# Reshaping a minibinder against an ArsR family regulator

A lone phenylalanine, the only aromatic residue in the site, sits on a helical surface among leucines, alanines and scattered charges. It belongs to our target, an ArsR family transcriptional regulator from Pseudonocardiaceae.

Target sequence: MDSGGHKRCVPLGQGMDPAEARRIAEIFKALSSPVRLELLRLLQLAPSGESCVCDLVDSVGLSQGTVSHHLRVLAEAGLVRGERRGTWGWYVAIPERLEEVGRLLGQPIGSM

Starting minibinder, 76 residues: SAEEEFKEAFKNFREAQKRVPRTFMDYLSAVRRGDEEATDRSAEAFLDAYDNFEDKLDAYAEKFGEYIEEQKRKAQ

The predicted pose of the binder on its target:
């Protein structure tokens, strides 16, 4: 196998640092919840990609506090964006980010 | 050897890593086309793929750390 002509004797040469891998994996950790996948699905199915927190609460059948917590986890991962419109919290899915996330772990970590 | 264990853990980690984006993209595709059964199946497949990936990453991180510490001692 032709790998001897380059700097490939040790996996370190491709950004194989586990700490770097964990930072990228945190995005998928935010998605590793049935509730958060359902919330994301509801946002993707909304005509504009956004919903207010009340509508999401009605759909998933959990408390507003619980739903808001899960949305904050998604927002911290950059998968949704929350904003206030008057007294209501609204959340928007970020479609380009979702597609970008699918590509992130499909490549060697160090090549991002 | 420590190097062999590290390389095996890395290989296992890379295999697990590939499943995560594949299953997630299957989920996104199923959601877009409104296929509820495929959405449920792909969501479960993604959750399983992520759990396995996390286990393999933990194992890889452990062997990586052991290998790096051994290399540092040899360089002193």

Every structure and binding outcome here is computed rather than measured.

The target's Phe28 is initially surrounded by Val20 and Phe24 from binder helix 1 and by Phe46 and Tyr50 from helix 2. Farther along, helix 2 covers the target's Ala25, Ala21 and Pro18. Each round makes substitutions in the working design, the best binder so far, and is judged against it.

## Round 1: E36Y + L47I + L57Y + F64K

The E36Y + L47I + L57Y + F64K variant should bind less tightly than the starting design. On helix 2, Ile47 keeps leucine's contacts, but Tyr57 leaves the target's Pro18, Ala21 and Arg22, and Lys64 gives up a ring's packing on Leu12 and Pro18. The binder shifts, perhaps because its hold around Pro18 is disturbed.

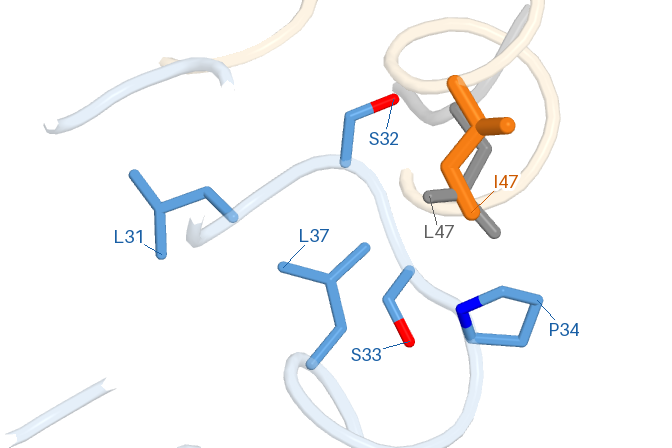
L47I, with the old side chain in gray, the new in orange, and target residues including Pro34 and Leu37 in blue. Only one of the repeated predictions is pictured each time, with dashes for its possible hydrogen bonds; the discussion ignores those that don't recur across predictions.

## Round 2: Y27F

Y27F makes predicted binding stronger and is carried forward. This helix 1 ring still rests on the target's Leu37, although its hydrogen bond to that residue's backbone disappears. Burying a hydroxyl means stripping water from it, and this bond may not have repaid the cost.

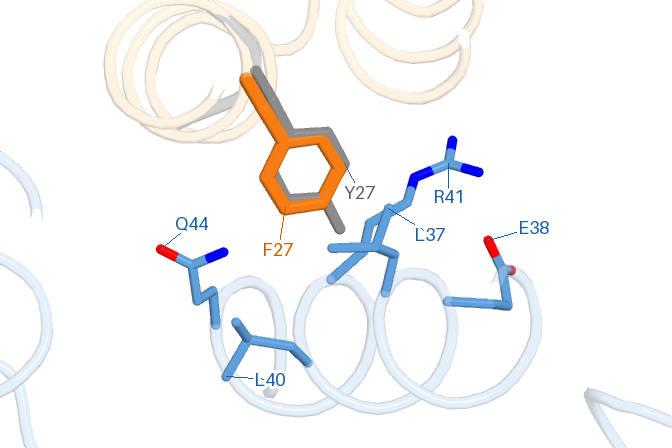
Y27F beside the target's Leu37, Leu40 and Arg41.

## Round 3: P21A + R22Q + L47F + F53I

When modelled, P21A + R22Q + L47F + F53I hurts binding badly. Ala21 and Phe47 keep their predecessors' partners, and binder position 22 still has no lasting contact. Ile53, however, loses the ring's packing on the target's Ala25. That makes it a suspect, though the substitutions cannot be separated.

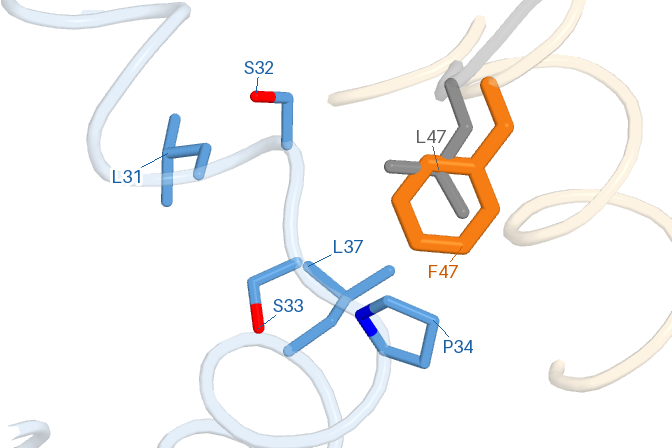
L47F beside the target's Ser32, Ser33, Pro34 and Leu37.

## Round 4: E36S + F53I

For E36S + F53I, predicted affinity declines sharply. The binder cannot be placed reliably, so its new contacts are unknown. Since Glu36 has no stable partner to lose, suspicion again falls on F53I: a shorter, branched side chain may fail to reach the target's small Ala25.

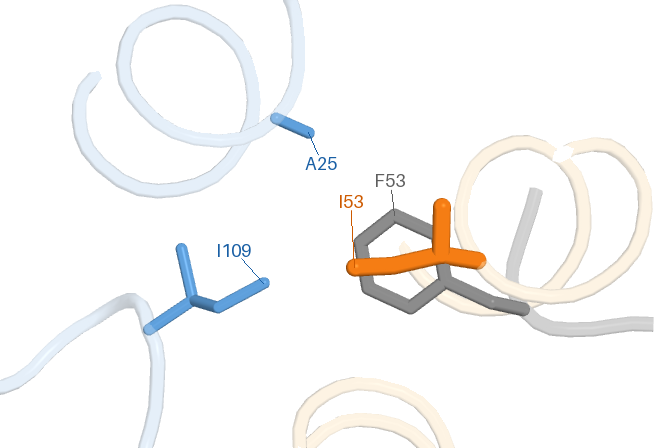
F53I near the target's Ala25 and Ile109, with the variant overlaid on the working design's pose.

## Round 5: M25R

On this prediction, M25R would make binding stronger, and it joins the working design. Arg25 on helix 1 keeps methionine's packing against the target's Gly102 and adds a hydrogen bond to its backbone. Glycine leaves the backbone accessible, which plausibly suits a long side chain tipped with hydrogen-bond donors.

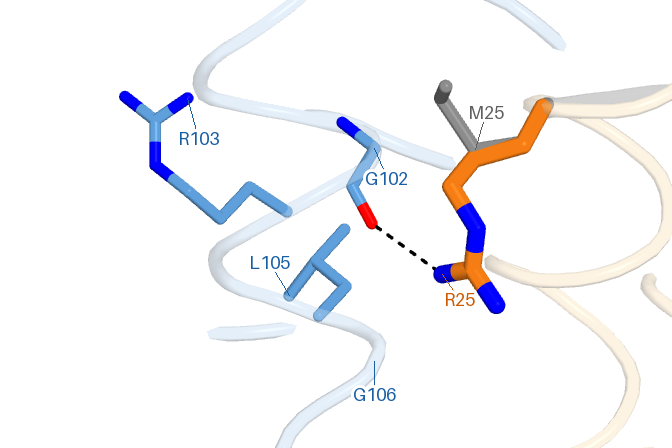
M25R beside the target's Gly102 and Arg103.

## Round 6: F6V + F24Q + R25Y + Y50F

Computed binding after F6V + F24Q + R25Y + Y50F deteriorates severely. No dependable arrangement emerges, so we can reason only from what is removed: Phe24 against the target's Leu31 and Val101, and Arg25 bonded to Gly102. Polar glutamine seems a poor match for that nonpolar patch, but its share of the loss is unknown.

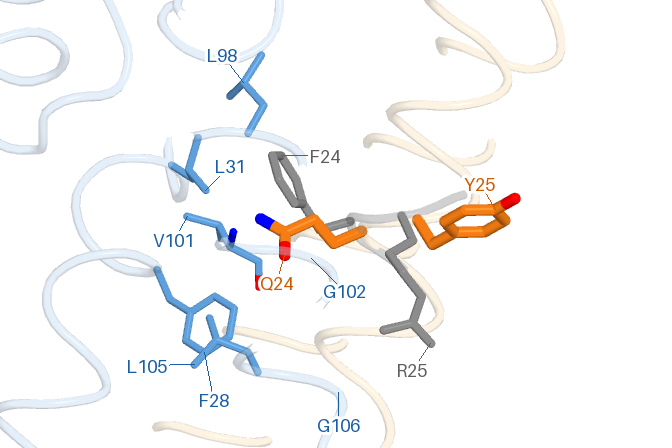
F24Q + R25Y near the target's Leu31, Val101 and Gly102, with the variant overlaid on the working design's pose.

## Round 7: F6N + F13N

The F6N + F13N variant should bind more tightly, and both substitutions are kept. The helix 1 asparagines only graze the target, and Phe13's packing on the target's Ala21 is lost. The gains appear on helix 2, where Tyr50 meets the target's Ala25 and hydrogen-bonds to its backbone, while Glu54 forms a salt bridge with the target's Arg22. Removing the bulky rings may let that helix settle better.

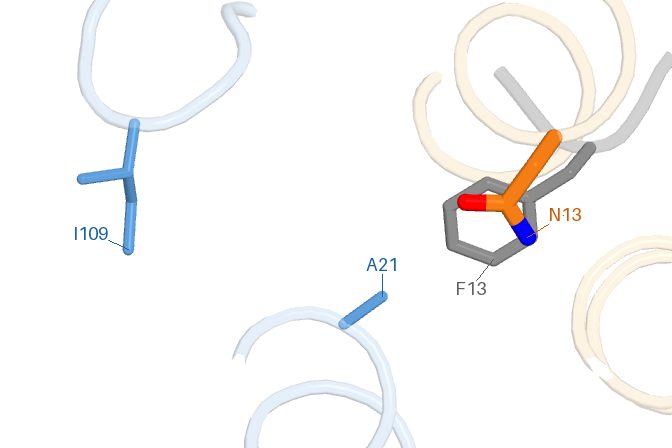
F13N near the target's Ala21 and Ile109.

## Round 8: F10Y

F10Y leaves predicted binding about the same and is not adopted. Phe10 on helix 1 brushes the target's Met16, and tyrosine extends that light touch to Gln14 and Gly15, apparently too loosely to matter.

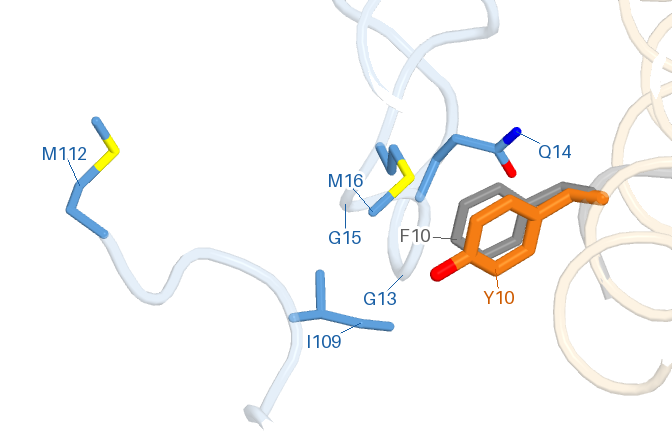
F10Y beside the target's Gln14, Gly15 and Met16.

## Round 9: K18R + R25H + F53L + Y60W

Evaluated computationally, K18R + R25H + F53L + Y60W hurts binding greatly. His25 scarcely reaches the target's Gly102, and Leu53 only skims Ala25. Trp60 cannot reproduce tyrosine's hydrogen bond to the target's Met16 backbone, and Tyr50 loses its bond to Ala25. Shorter reach at binder positions 25 and 53 is one plausible cause.

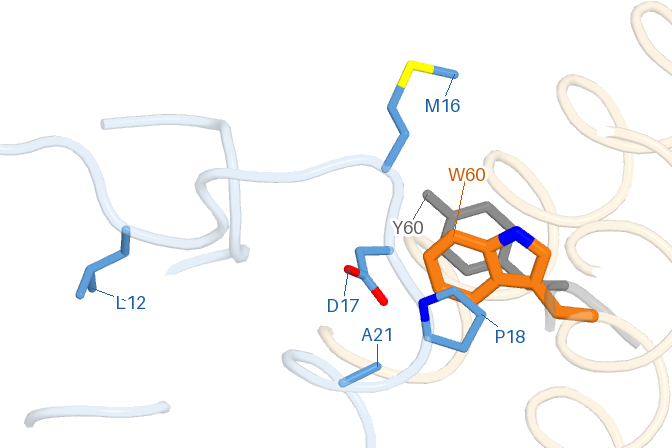
Y60W beside the target's Met16, Asp17 and Pro18.

## Round 10: V20A + F27Y + V31G + L57M

For V20A + F27Y + V31G + L57M, expected affinity falls steeply. The complex is too uncertain for contacts to be read, but all four positions are interface positions. Val20, which meets the target's Phe28, is trimmed, while Val31 loses the side chain lying against Arg41, Gln44 and Leu45. Glycine may also loosen helix 1, and F27Y undoes round 2.

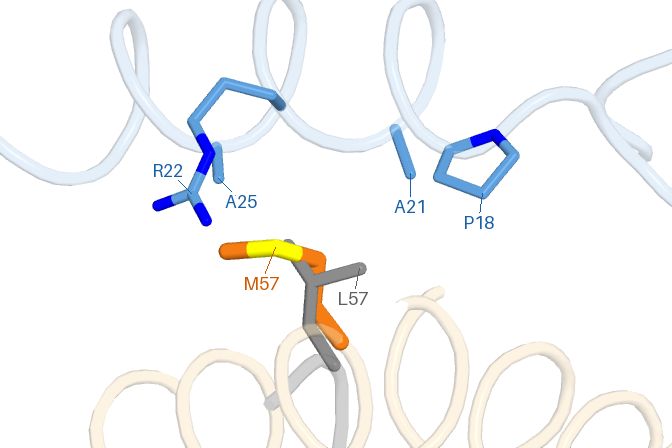
L57M with the target's Pro18, Ala21 and Arg22.

## Round 11: L57F

By this prediction, L57F would make binding weaker. Leu57 on helix 2 fits among the target's Pro18, Ala21 and Arg22, whereas phenylalanine finds no lasting contact. The binder moves, drawing Tyr50 and Phe53 off the target's Ala25. Together with Tyr57 in round 1, this suggests that a ring fits poorly here.

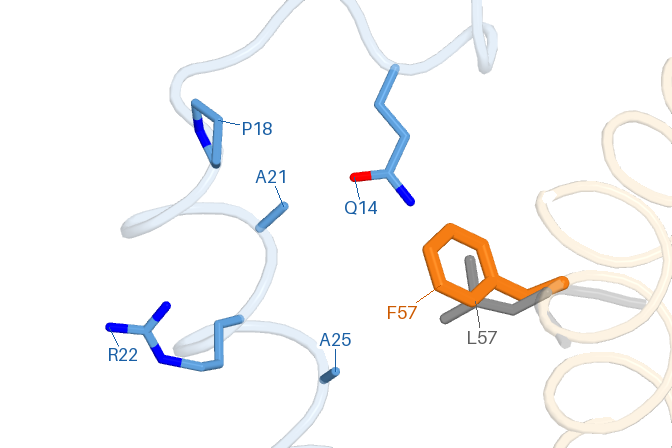
L57F near the target's Pro18, Ala21, Arg22 and Ala25.

## Round 12: F10Y + Y60W

Modelled binding after F10Y + Y60W remains comparable, so the working design stands. Tyr10 lies against the target's Leu12, and Trp60 trades the hydrogen bond to Met16 for packing on it. That bond looks replaceable, and Y60W alone is unlikely to explain round 9.

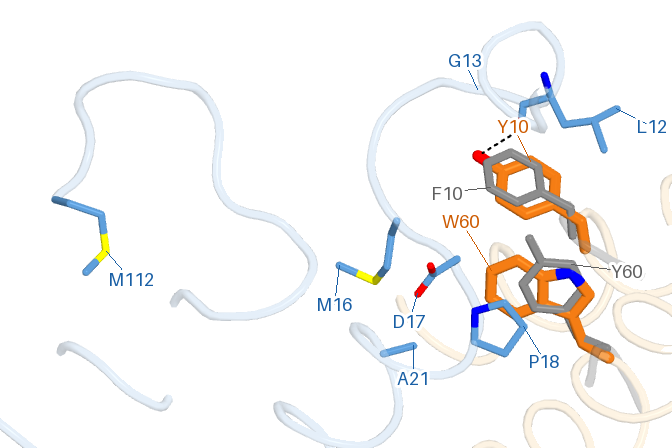
F10Y + Y60W near the target's Leu12, Met16 and Pro18.

## Round 13: F64H

The F64H variant should bind about as well as the working design, which keeps Phe64. Either ring on helix 2 rests against the target's Pro18. Lysine loses that contact in round 1, so a flat face may matter more here than hydrophobicity.

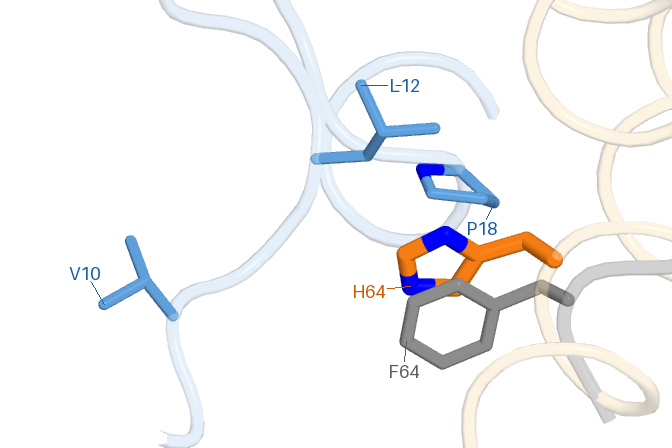
F64H near the target's Leu12 and Pro18.

## Round 14: E3K + K7A + P21L + R25L

E3K + K7A + P21L + R25L makes computed binding weaker. Binder positions 3 and 7 stay out of the interface. The binder shifts, with Leu21 leaving the target's Phe28, Gly102 and Leu104, and Leu25 moving from Gly102 to Ile109 and Met112. These new contacts apparently do not make up for those lost, including Phe46 against the target's Phe28.

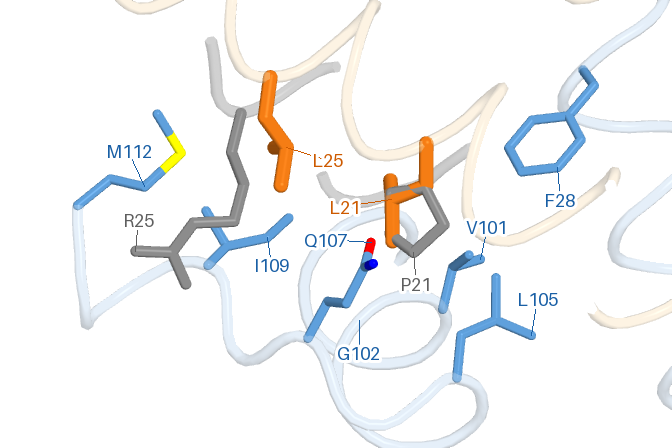
P21L + R25L near the target's Gly102, Leu105, Ile109 and Met112.

## Round 15: Q17L + F27I

When modelled, Q17L + F27I hurts binding severely. Leu17 makes fuller contact than glutamine with the target's Met16 and Ala21, but Ile27 leaves Leu37 for Ser32. As the binder shifts, Phe24 comes off the target's Leu98 and Val101. A ring at position 27 may help keep helix 1 in place.

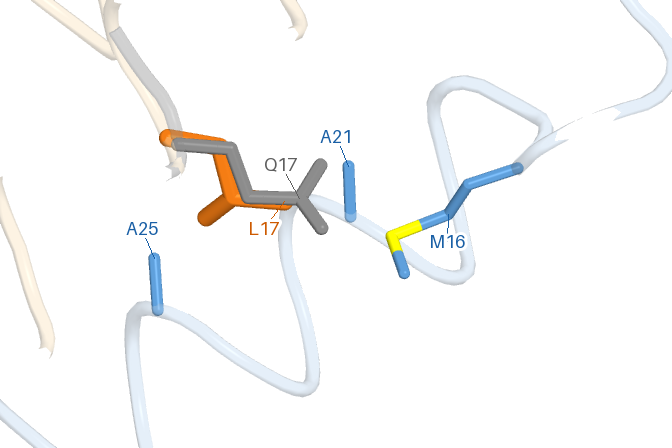
Q17L near the target's Met16, Ala21 and Ala25, with the old binder overlaid on the new pose.

## Round 16: F10Y + Q17L + P21S + E36R

For F10Y + Q17L + P21S + E36R, predicted affinity improves, and all four are kept. Leu17 replaces glutamine's glancing contacts with nonpolar packing on the target's Met16, Ile24, Phe28 and Leu105. Ser21 hydrogen-bonds to the target's Leu104 backbone, and removing proline may relax helix 1. Tyr10 meets the target's Gln14, while Arg36 gains a salt bridge to Glu38 despite the nearby positive charge of Arg41. No single substitution can take the credit, though Leu17's presence here points toward F27I as the trouble in round 15.

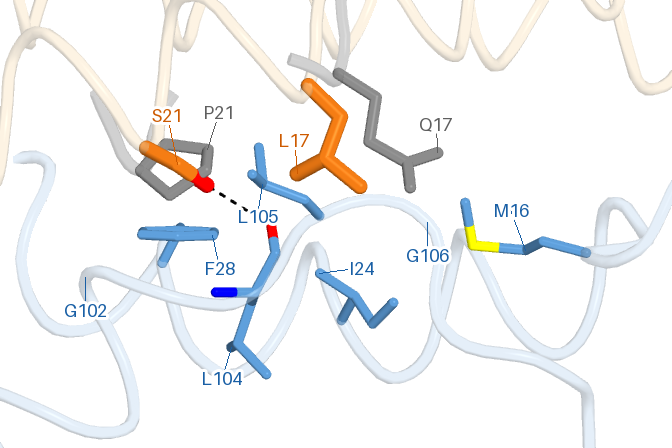
Q17L + P21S among the target's Met16, Ile24, Phe28, Leu104 and Leu105.

## The final design

Round 16 gives the best design, predicted to bind far better than the start. It carries F6N + F10Y + F13N + Q17L + P21S + M25R + Y27F + E36R.

Final sequence: SAEEENKEAYKNNREALKRVSRTFRDFLSAVRRGDREATDRSAEAFLDAYDNFEDKLDAYAEKFGEYIEEQKRKAQ

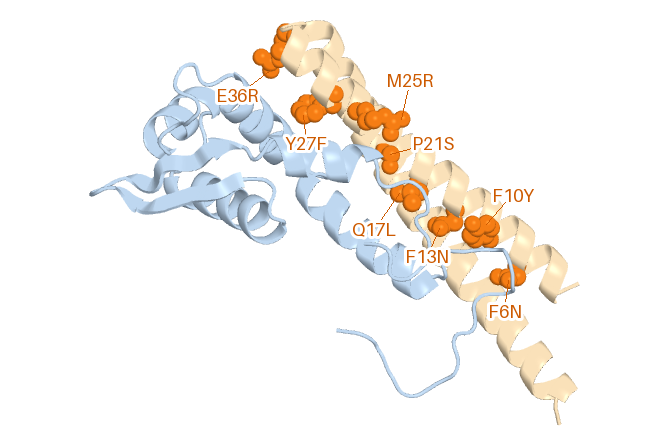
The final complex, with the target in pale blue, the binder in pale orange, and side chains that differ from the start as orange spheres.

## What this target wants

The predictions favor a largely nonpolar center: binder Leu17, Val20, Phe46 and Tyr50 around the target's Phe28, Phe24 against Leu31 and Val101, and Phe27 and Leu47 on Leu37. Single substitutions support phenylalanine over tyrosine at 27, leucine over phenylalanine at 57, and arginine over methionine at 25. The case for Phe53 over the target's Ala25 is consistent but rests on combined changes.

Around that center, the favored design offers hydrogen bonds to the target's backbone from Ser21 and Arg25, and charged partners, Arg36 and Asp58, for the target's Glu38 and Arg22. Binder positions 10, 60 and 64 tolerate the alternative rings tried, while 6 and 13 together do better as asparagines. The predictions argue against a ring at 57 and, less directly, against removing the rings at 24, 27 and 53 or shrinking the valines at 20 and 31.